The target here is a BAAT/Acyl-CoA thioester hydrolase C-terminal domain-containing protein from Pseudoalteromonas, and the binder is a 73-residue minibinder. All structures and outcomes below were computed from models of the interface; nothing was measured at the bench.

Target sequence: MLQINSNCVAVFGFSKGAELALLLGSHFDSINHVVAVMPSHVTWNAVKTVSDKSSWTLKNQPLAHISAPLFSWQMQKGNVTGEFTPAFEEALAKATELEVEQARIPVDKNTGPVLLVSAKQDEIWPSYDMANEVMKYLEKKEYGYTYEHIALEGSHYGFNKNTLSQVNAFLKASLLEKCK

Starting binder: MKVALIQGPDEEELVPDDDDDDDDDPLRIYIIDLDEDGDLPLNGAVRSIPSSAFEDADGQISLDAAQRLIERL

Computed backbone of the complex, before any changes:
């Protein structure tokens, strides 16, 4: 199960929590099993402020981030329609390749299995496309641990008990293999 | 084994939040031990920690603080 007293810890995050889960796995060797549901491949701006700040700090320094501006036309449409994905898609399209790479979560630095779960019709942010970006990046880096992507049909909120069973199977297989 | 489950208030479907507390924290970390069969018992969280406990002075979430909280639990 856990090695000794330290370091076979799984993190399991949703949406903004998936962003954090991927970051924790990427930056800390003690966290090595990651399940990220409705994930992002980049870090984003903080959600509780109108200032353009990173959501995250590491060693007291803000991480680079992509900004989805609160007052953009697409964001304002989302407040009416419930469809926010276009605002995030616009932010990514306007970012330069350098800005994207600077904000990229370095998932290849993780030292263990990664499971991504996304929604093809995600209305909150483009989790399917962003999960595919994580998968492409790990393939490019020849990531040496298991990495899988389950793409669900439907909404950002469509994670269900069947999907949870798949997550449980993933955790059991990877933990029994690596953390026994 | 510990699983740190991380969700915001809008993702309550996975871990039921009996705490209808009005906290505005964007995230909570729930510490869950796997059961004897190796399954994740989502209604069995032993602790939850709001993101205000691992924010820095600017209200940004500290990865260092979050990692330390997870490893201590």
């Amino acid at each position: 199960m856990l090695q000794i007293n330290s370091n076979c810890v799984a993190v399991f995050g949703f949406s903004k929590g998936a962003e954090l889960a991927l970051l924790l796995g990427s930056h800390f060797d003690s966290i090595n099993h990651v399940v990220a549901v409705m994930p992002s491949h980049v870090t984003w701006n903080a959600v509780k402020t109108v200032s353009d700040k990173s959501s995250w700090t590491l060693k007291n320094q803000p991480l680079a981030h992509i900004s989805a501006p609160l007052f953009s036309w697409q964001m304002q449409k989302g407040n009416v329609t419930g469809e926010f994905t276009p605002a995030f898609e616009e932010a990514l399209a306007k970012a330069t390749e350098l800005e994207v790479e600077q904000a990229r979560i370095p998932v290849d630095k993780n030292t263990g299995p990664v499971l991504l779960v996304s929604a093809k019709q995600d209305e909150i942010w483009p989790s399917y496309d962003m999960a595919n970006e994580v998968m492409k990046y790990l393939e490019k880096k020849e990531y040496g641990y298991t990495y899988e992507h389950i793409a669900l049909e439907g909404s950002h909120y469509g994670f269900n008990k069947n999907t949870l069973s798949q997550v449980n199977a993933f955790l059991k297989a990877s933990l029994l293999e690596k953390c026994k | 084994m510990k699983v740190a489950l991380i969700q915001g208030p809008d993702e309550e479907e996975l871990v039921p939040d009996d705490d209808d507390d009005d906290d505005d924290d964007p995230l909570r970390i729930y510490i869950i031990d796997l059961d004897e069969d190796g399954d994740l018992p989502l209604n069995g969280a032993v602790r939850s920690i709001p993101s205000s406990a691992f924010e820095d002075a600017d209200g940004q979430i500290s990865l260092d603080a979050a990692q330390r909280l997870i490893e201590r639990l």

In the starting model, the binder's first strand (Lys2 to Ile6) paired backbone to backbone with the target strand at Ala10, Phe12 and Phe14, and Ile6 reached Gly17, Leu20 and Ala21 on a target helix. At the other end, the binder's helix 1 set Leu63 among the target's Leu23, Phe28, Trp56 and Leu58. Loops filled in between: Leu27 sat by Lys16, Leu20 and Trp56, and Leu40 sat on Phe12. "The reference" below means the best design so far, and each step was built on it.

With P26L, L27F and L63W, the binder was predicted to bind the target about as tightly as the reference, which stayed unchanged. In helix 1, Trp63 kept Leu63's contacts and added Leu24, His27 and the target's own Leu63. In the loop, Leu26 touched Val47 as well as Lys48, while Phe27 lost Gly17. Asp56 lost its hydrogen bond to Thr57. The contacts don't explain why the larger surface brought no gain.

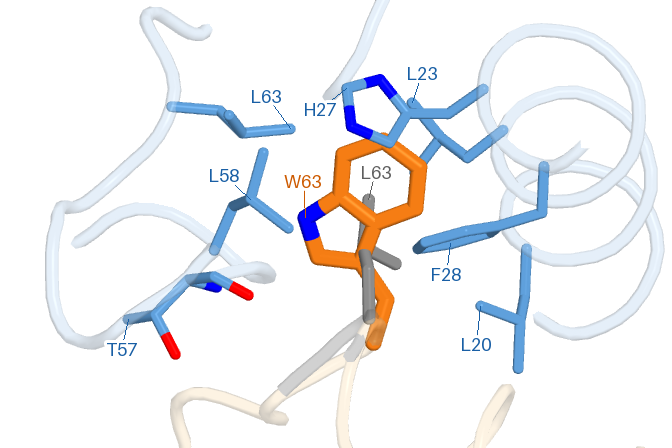
Close-up of L63W, with the old side chain in gray, the new one in orange and the target's Leu20, Leu23, His27, Phe28, Thr57, Leu58 and Leu63 in blue. Throughout, dashed lines are the polar contacts of just the one model drawn; the description keeps to bonds found in a majority of the models.

The L34M/L63I variant was predicted to gain affinity for the target, so both mutations were carried forward. Ile63 kept the old leucine's neighbors and also met Leu20 and His27. Loop residue 34 had hardly met the target as leucine; as methionine it rested against Leu171. A plausible reason is the added apolar contact, though the two changes can't be separated.

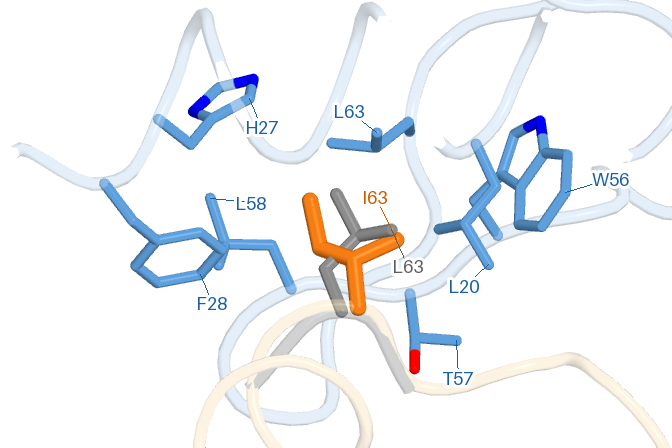
Close-up of L63I with the target's Leu20, His27, Phe28, Trp56, Thr57, Leu58 and Leu63.

The binder with L40I, A53Q and Q67L was expected to bind the target more avidly than the reference, and all three mutations were kept. Ile40 held the same contacts as Leu40: Phe12, plus a hydrogen bond from its backbone to Asn168. Gln53 faced no target residue. In helix 1, Gln67 had touched Phe28 and hydrogen-bonded to Ser30; Leu67 gave up that bond and lay against Phe28 and Ile31. An apolar side chain probably suits those two neighbors better, but the step doesn't isolate it.

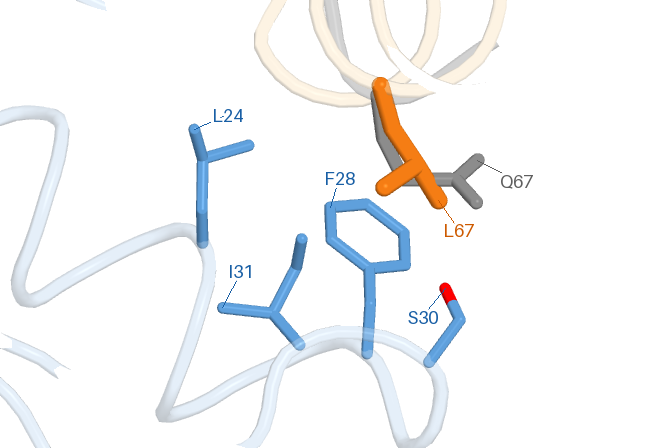
Close-up of Q67L with the target's Leu24, Phe28, Ser30 and Ile31.

It seems from the model that the E12R/E71D variant binds the target about as strongly as the reference, so neither mutation was adopted. Loop residue 12 had no steady contact before or after. Near the end of helix 1, Glu71 had hydrogen-bonded to Ser30, and the shorter Asp71 hardly reached it. That bond may therefore count for little in the prediction.

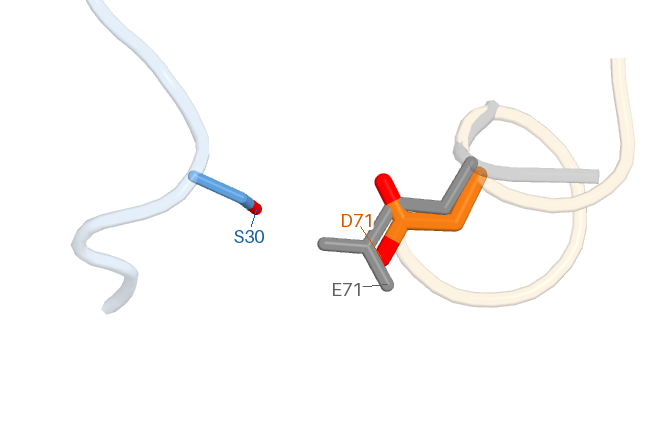
Close-up of E71D with the target's Ser30.

With K2R, D39P, L42D and Q60N, the binder was predicted to bind the target less tightly, and the reference stood. Arg2 kept the strand pairing and even added Cys8. Pro39 swapped Asn168 for Phe12. Leu42 had sat on Leu164, whereas Asp42 only grazed Lys161. Asn60 kept Thr57 but lost Lys53 and the side-chain hydrogen bond to the backbone of Ser54. A charged aspartate is likely a poor replacement for leucine beside Leu164, though four changes came at once.

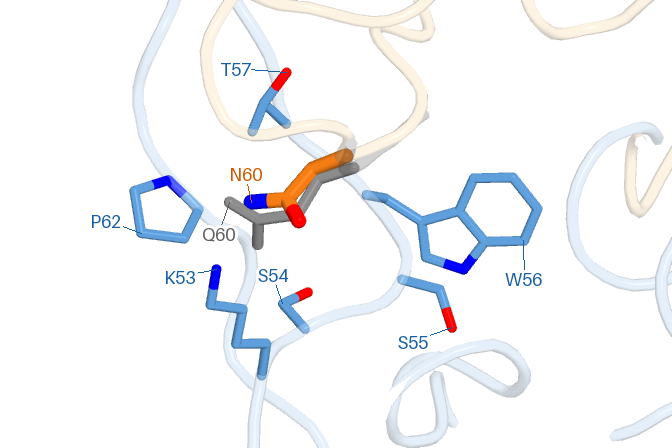
Close-up of Q60N with the target's Lys53, Ser54, Ser55, Trp56, Thr57 and Pro62.

The A4V/Q7D/L67F variant was predicted to lose affinity for the target, and none of it was kept. In strand 1, Val4 preserved the backbone pairing with Ala10 and Phe12 and added Val11. Asp7 made only glancing contact with Phe14 and Gly17, and Phe67 met the same Phe28 and Ile31 as Leu67. Elsewhere, Val3 came off Phe12, Leu14 off Phe14 and Ile63 off Leu20. Those lost apolar contacts may explain the drop.

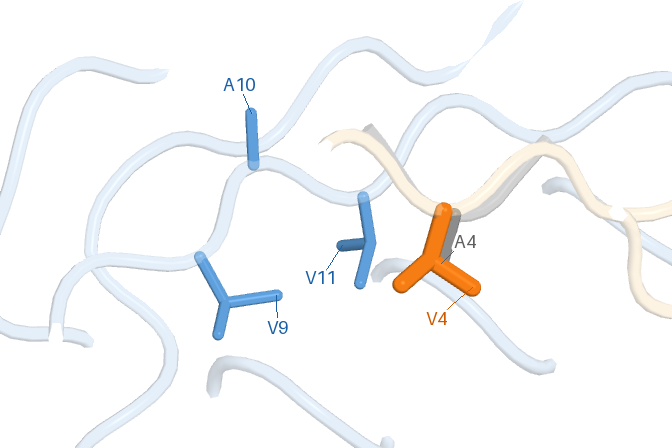
Close-up of A4V with the target's Val9, Ala10 and Val11.

The binder with A4D, E11A and Q60E was expected to bind the target far less avidly than the reference, which stayed in place. The whole pose shifted. Asp4 lost both backbone hydrogen bonds, to Ala10 and Phe12, and Lys2 lost its own to Ala10. Ala11 gave up Glu11's faint loop contacts, and Glu60 kept only Thr57. A charge at position 4, beside Ala10 and Phe12, is a likely contributor, though not an isolated one.

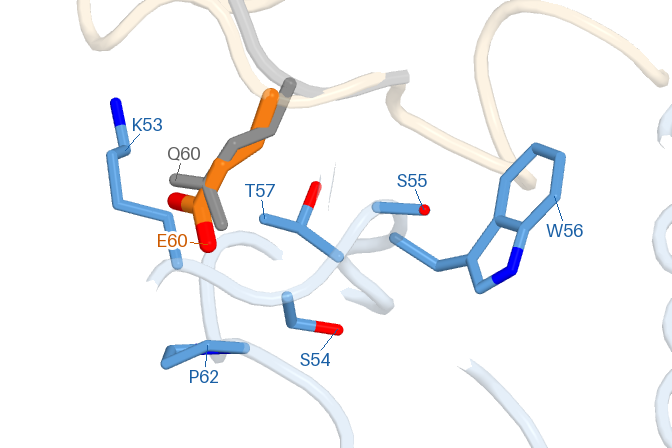
Close-up of Q60E with the target's Lys53, Ser54, Ser55, Trp56, Thr57 and Pro62.

It seems from the model that the L5I/E11M variant binds the target less strongly than the reference, so it was dropped. Ile5 still touched Phe12 from strand 1, and Met11 gained Phe14 and Phe159, where Glu11 had made only light contact. But Val3 and Ile40 both left Phe12, and Asp39 left Asn168. The new contacts at Met11 perhaps didn't make up for those losses.

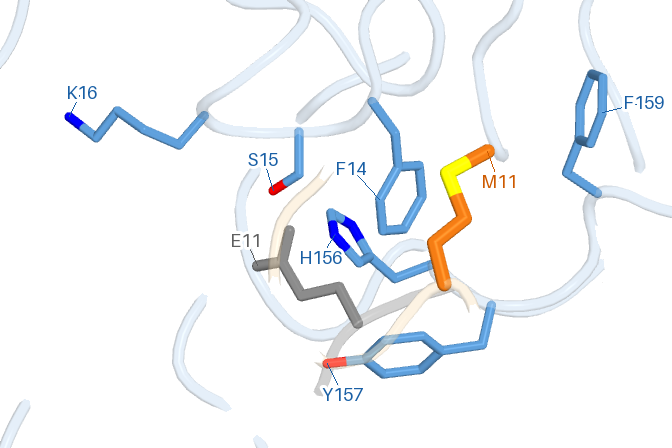
Close-up of E11M with the target's Phe14, Ser15, Lys16, His156, Tyr157 and Phe159.

With D25A, D39N, I40L and E71R, the binder was predicted to bind the target just as tightly as the reference, which was left as it was. Residue 25 touched nothing in either form. Asn39 met Asn168 more weakly than Asp39 had. Leu40 stayed on Phe12 but lost its backbone hydrogen bond to Asn168, and Arg71 traded Glu71's hydrogen bond for plain contact with Ser30. Leucine and isoleucine are similar in size and both apolar, which may be why Phe12 stayed covered.

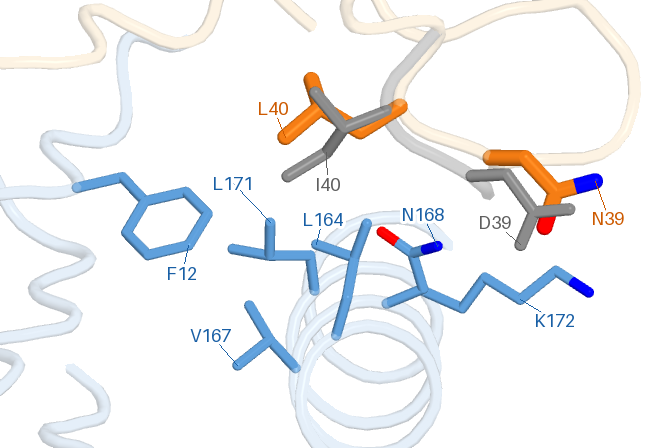
Close-up of I40L and D39N with the target's Phe12, Leu164, Val167, Asn168, Leu171 and Lys172.

The I6V/I40Q variant was predicted to lose a great deal of affinity for the target, and the reference was retained. Val6 kept its backbone pairing with Phe12 and Phe14 and still reached Gly17 and Leu20, but not Ala21. Gln40 lost all steady contact, including Phe12 and the backbone bond to Asn168. Polar glutamine is probably a poor partner for Phe12, although the smaller Val6 may share the blame.

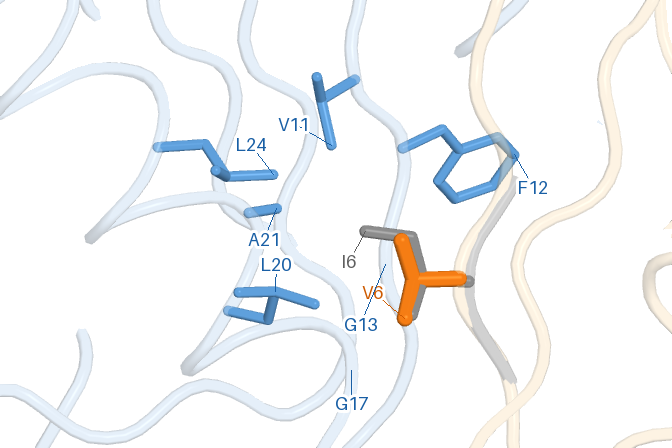
Close-up of I6V with the target's Val11, Phe12, Gly13, Gly17, Leu20, Ala21 and Leu24.

The binder with G8S, P26V, R47K and S62T was expected to bind the target more avidly than the reference, and all four mutations were carried forward. Residues 8 and 47 had no steady contact in either form, and residue 62 only brushed Thr57 in both. The visible change was in the loop, where Val26 touched Val47 as well as Lys48. That apolar match may help, but Leu26 had made the same contacts earlier without a gain, so the credit stays open.

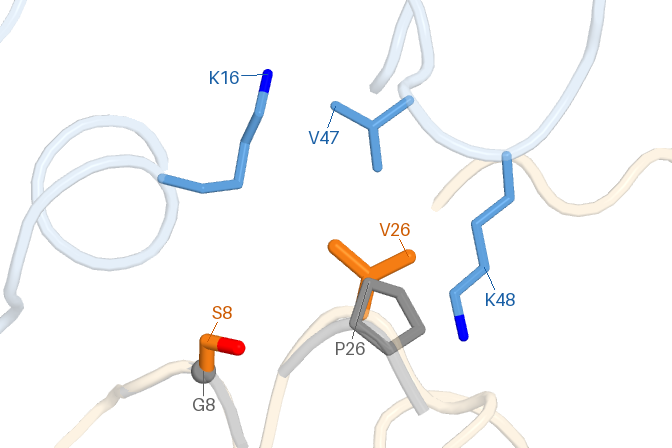
Close-up of P26V and G8S with the target's Lys16, Val47 and Lys48.

It seems from the model that the A4W/I6T/T62Q/D64M variant binds the target much less strongly than the reference, so all four were set aside. Trp4 and Thr6 both lost their backbone hydrogen bonds to the target strand, and Thr6 also lost Leu20 and Ala21. In helix 1, Met64 kept Phe28 and Leu58 but lost the side-chain bond to the backbone of Lys59. Gln62 still only grazed Thr57. Tryptophan is far bulkier than alanine and may have disturbed the strand pairing.

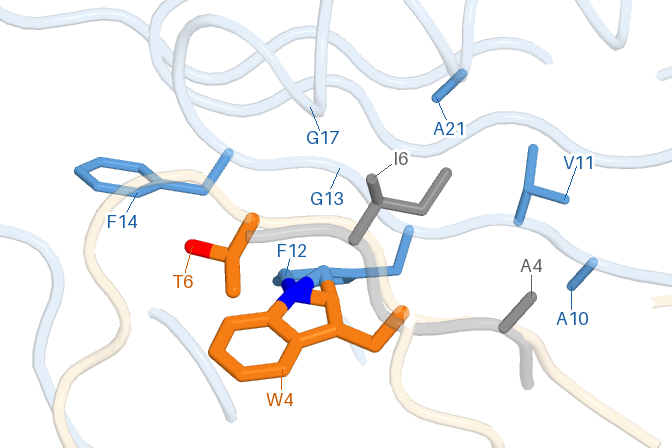
Close-up of I6T and A4W with the target's Ala10, Val11, Phe12, Gly13, Phe14, Gly17 and Ala21.

With A4V and L42W, the binder was predicted to bind the target less tightly, and the reference held. Val4 again kept its pairing and added Val11. In the loop, Trp42 gained Phe12, Leu164 and a hydrogen bond to Asn168. Meanwhile Val3 and Ile40 left Phe12, and Asp39 left Asn168. The bulk of Trp42 may have crowded its neighbors.

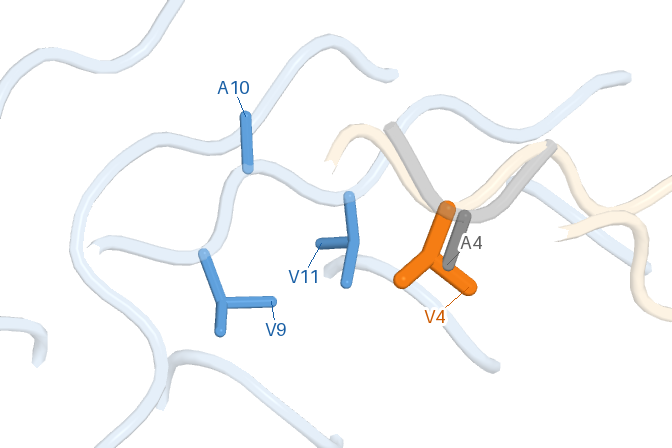
Close-up of A4V with the target's Val9, Ala10 and Val11.

The D24V/Q60A/I63A variant was predicted to lose affinity for the target, and nothing was adopted. Val24 kept its backbone hydrogen bond to Lys48. Ala60 lost the bond to Ser54's backbone and made only weak contacts. Ala63 kept its backbone bond to Thr57 but none of Ile63's contacts with Leu20, His27, Phe28, Trp56 and Leu58. Alanine is probably too small to fill that space.

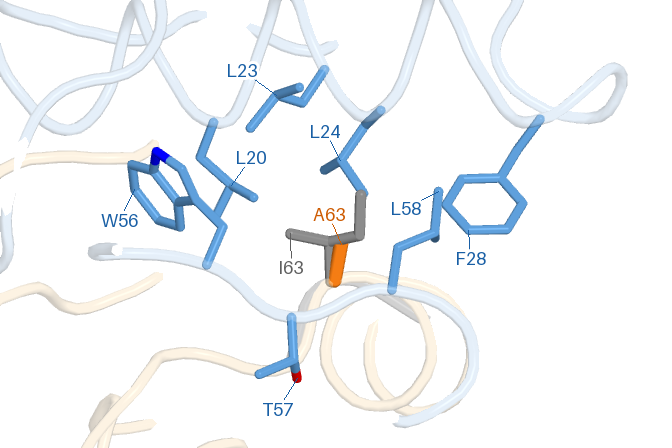
Close-up of I63A with the target's Leu20, Leu23, Leu24, Phe28, Trp56, Thr57 and Leu58.

The binder with L5I, D39F and D64W was expected to bind the target far less avidly than the reference, which again stayed. Ile5 kept Phe12 but lost Phe14. Phe39 lost Asp39's salt bridge with Lys172, and Trp64 kept Phe28 but lost Leu58 and the bond to Lys59's backbone. Ile40's backbone also let go of Asn168. An uncharged phenylalanine can't replace that salt bridge, which may be part of the cause.

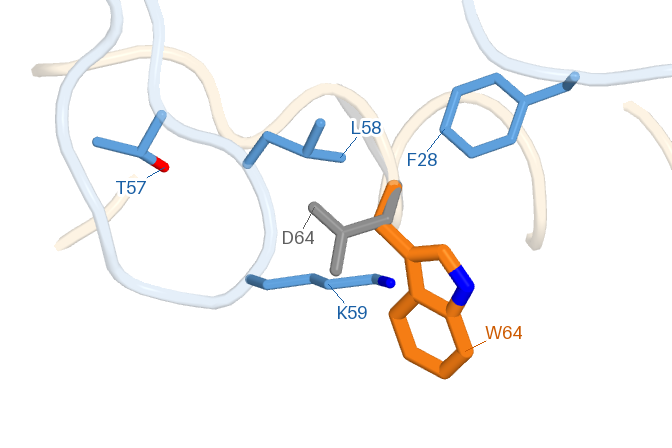
Close-up of D64W with the target's Phe28, Thr57, Leu58 and Lys59.

The best design overall was therefore the one carrying L34M, L63I, L40I, A53Q, Q67L, G8S, P26V, R47K and S62T, with predicted binding far stronger than the starting design's.

Final binder: MKVALIQSPDEEELVPDDDDDDDDDVLRIYIIDMDEDGDIPLNGAVKSIPSSQFEDADGQITIDAALRLIERL

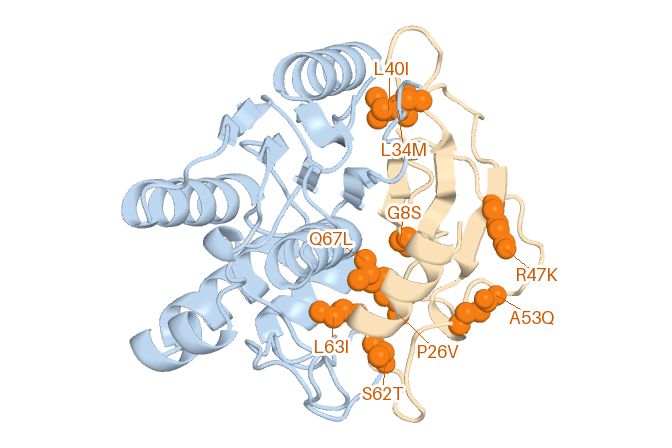
The whole final complex, with the target in pale blue, the binder in pale orange and the side chains that differ from the start as orange spheres.

As for what this target wants from a binder, the predictions favor a first strand that pairs cleanly with Ala10, Phe12 and Phe14. Keep position 4 small: valine, aspartate and tryptophan there all came in steps that lost ground. Leu5 and Ile6 look best left alone, since every step that changed either one fared worse. Position 40 needs an apolar side chain for Phe12; leucine and isoleucine both served, while glutamine came with a large loss.

On helix 1, position 63 wants a mid-sized apolar residue. Isoleucine came with a gain, tryptophan with none and alanine with a loss. Leucine at 67 suits Phe28 and Ile31, and phenylalanine offered no visible advantage. Keep Asp64 and Gln60, whose side chains bond to the target's backbone; all replacements tried there came in losing steps. Position 71 looks tolerant.

In the loops, avoid aspartate or tryptophan at 42, and proline or phenylalanine at 39, where aspartate can pair with Lys172. Every step combined several mutations, so these are leads to test one at a time, not settled rules.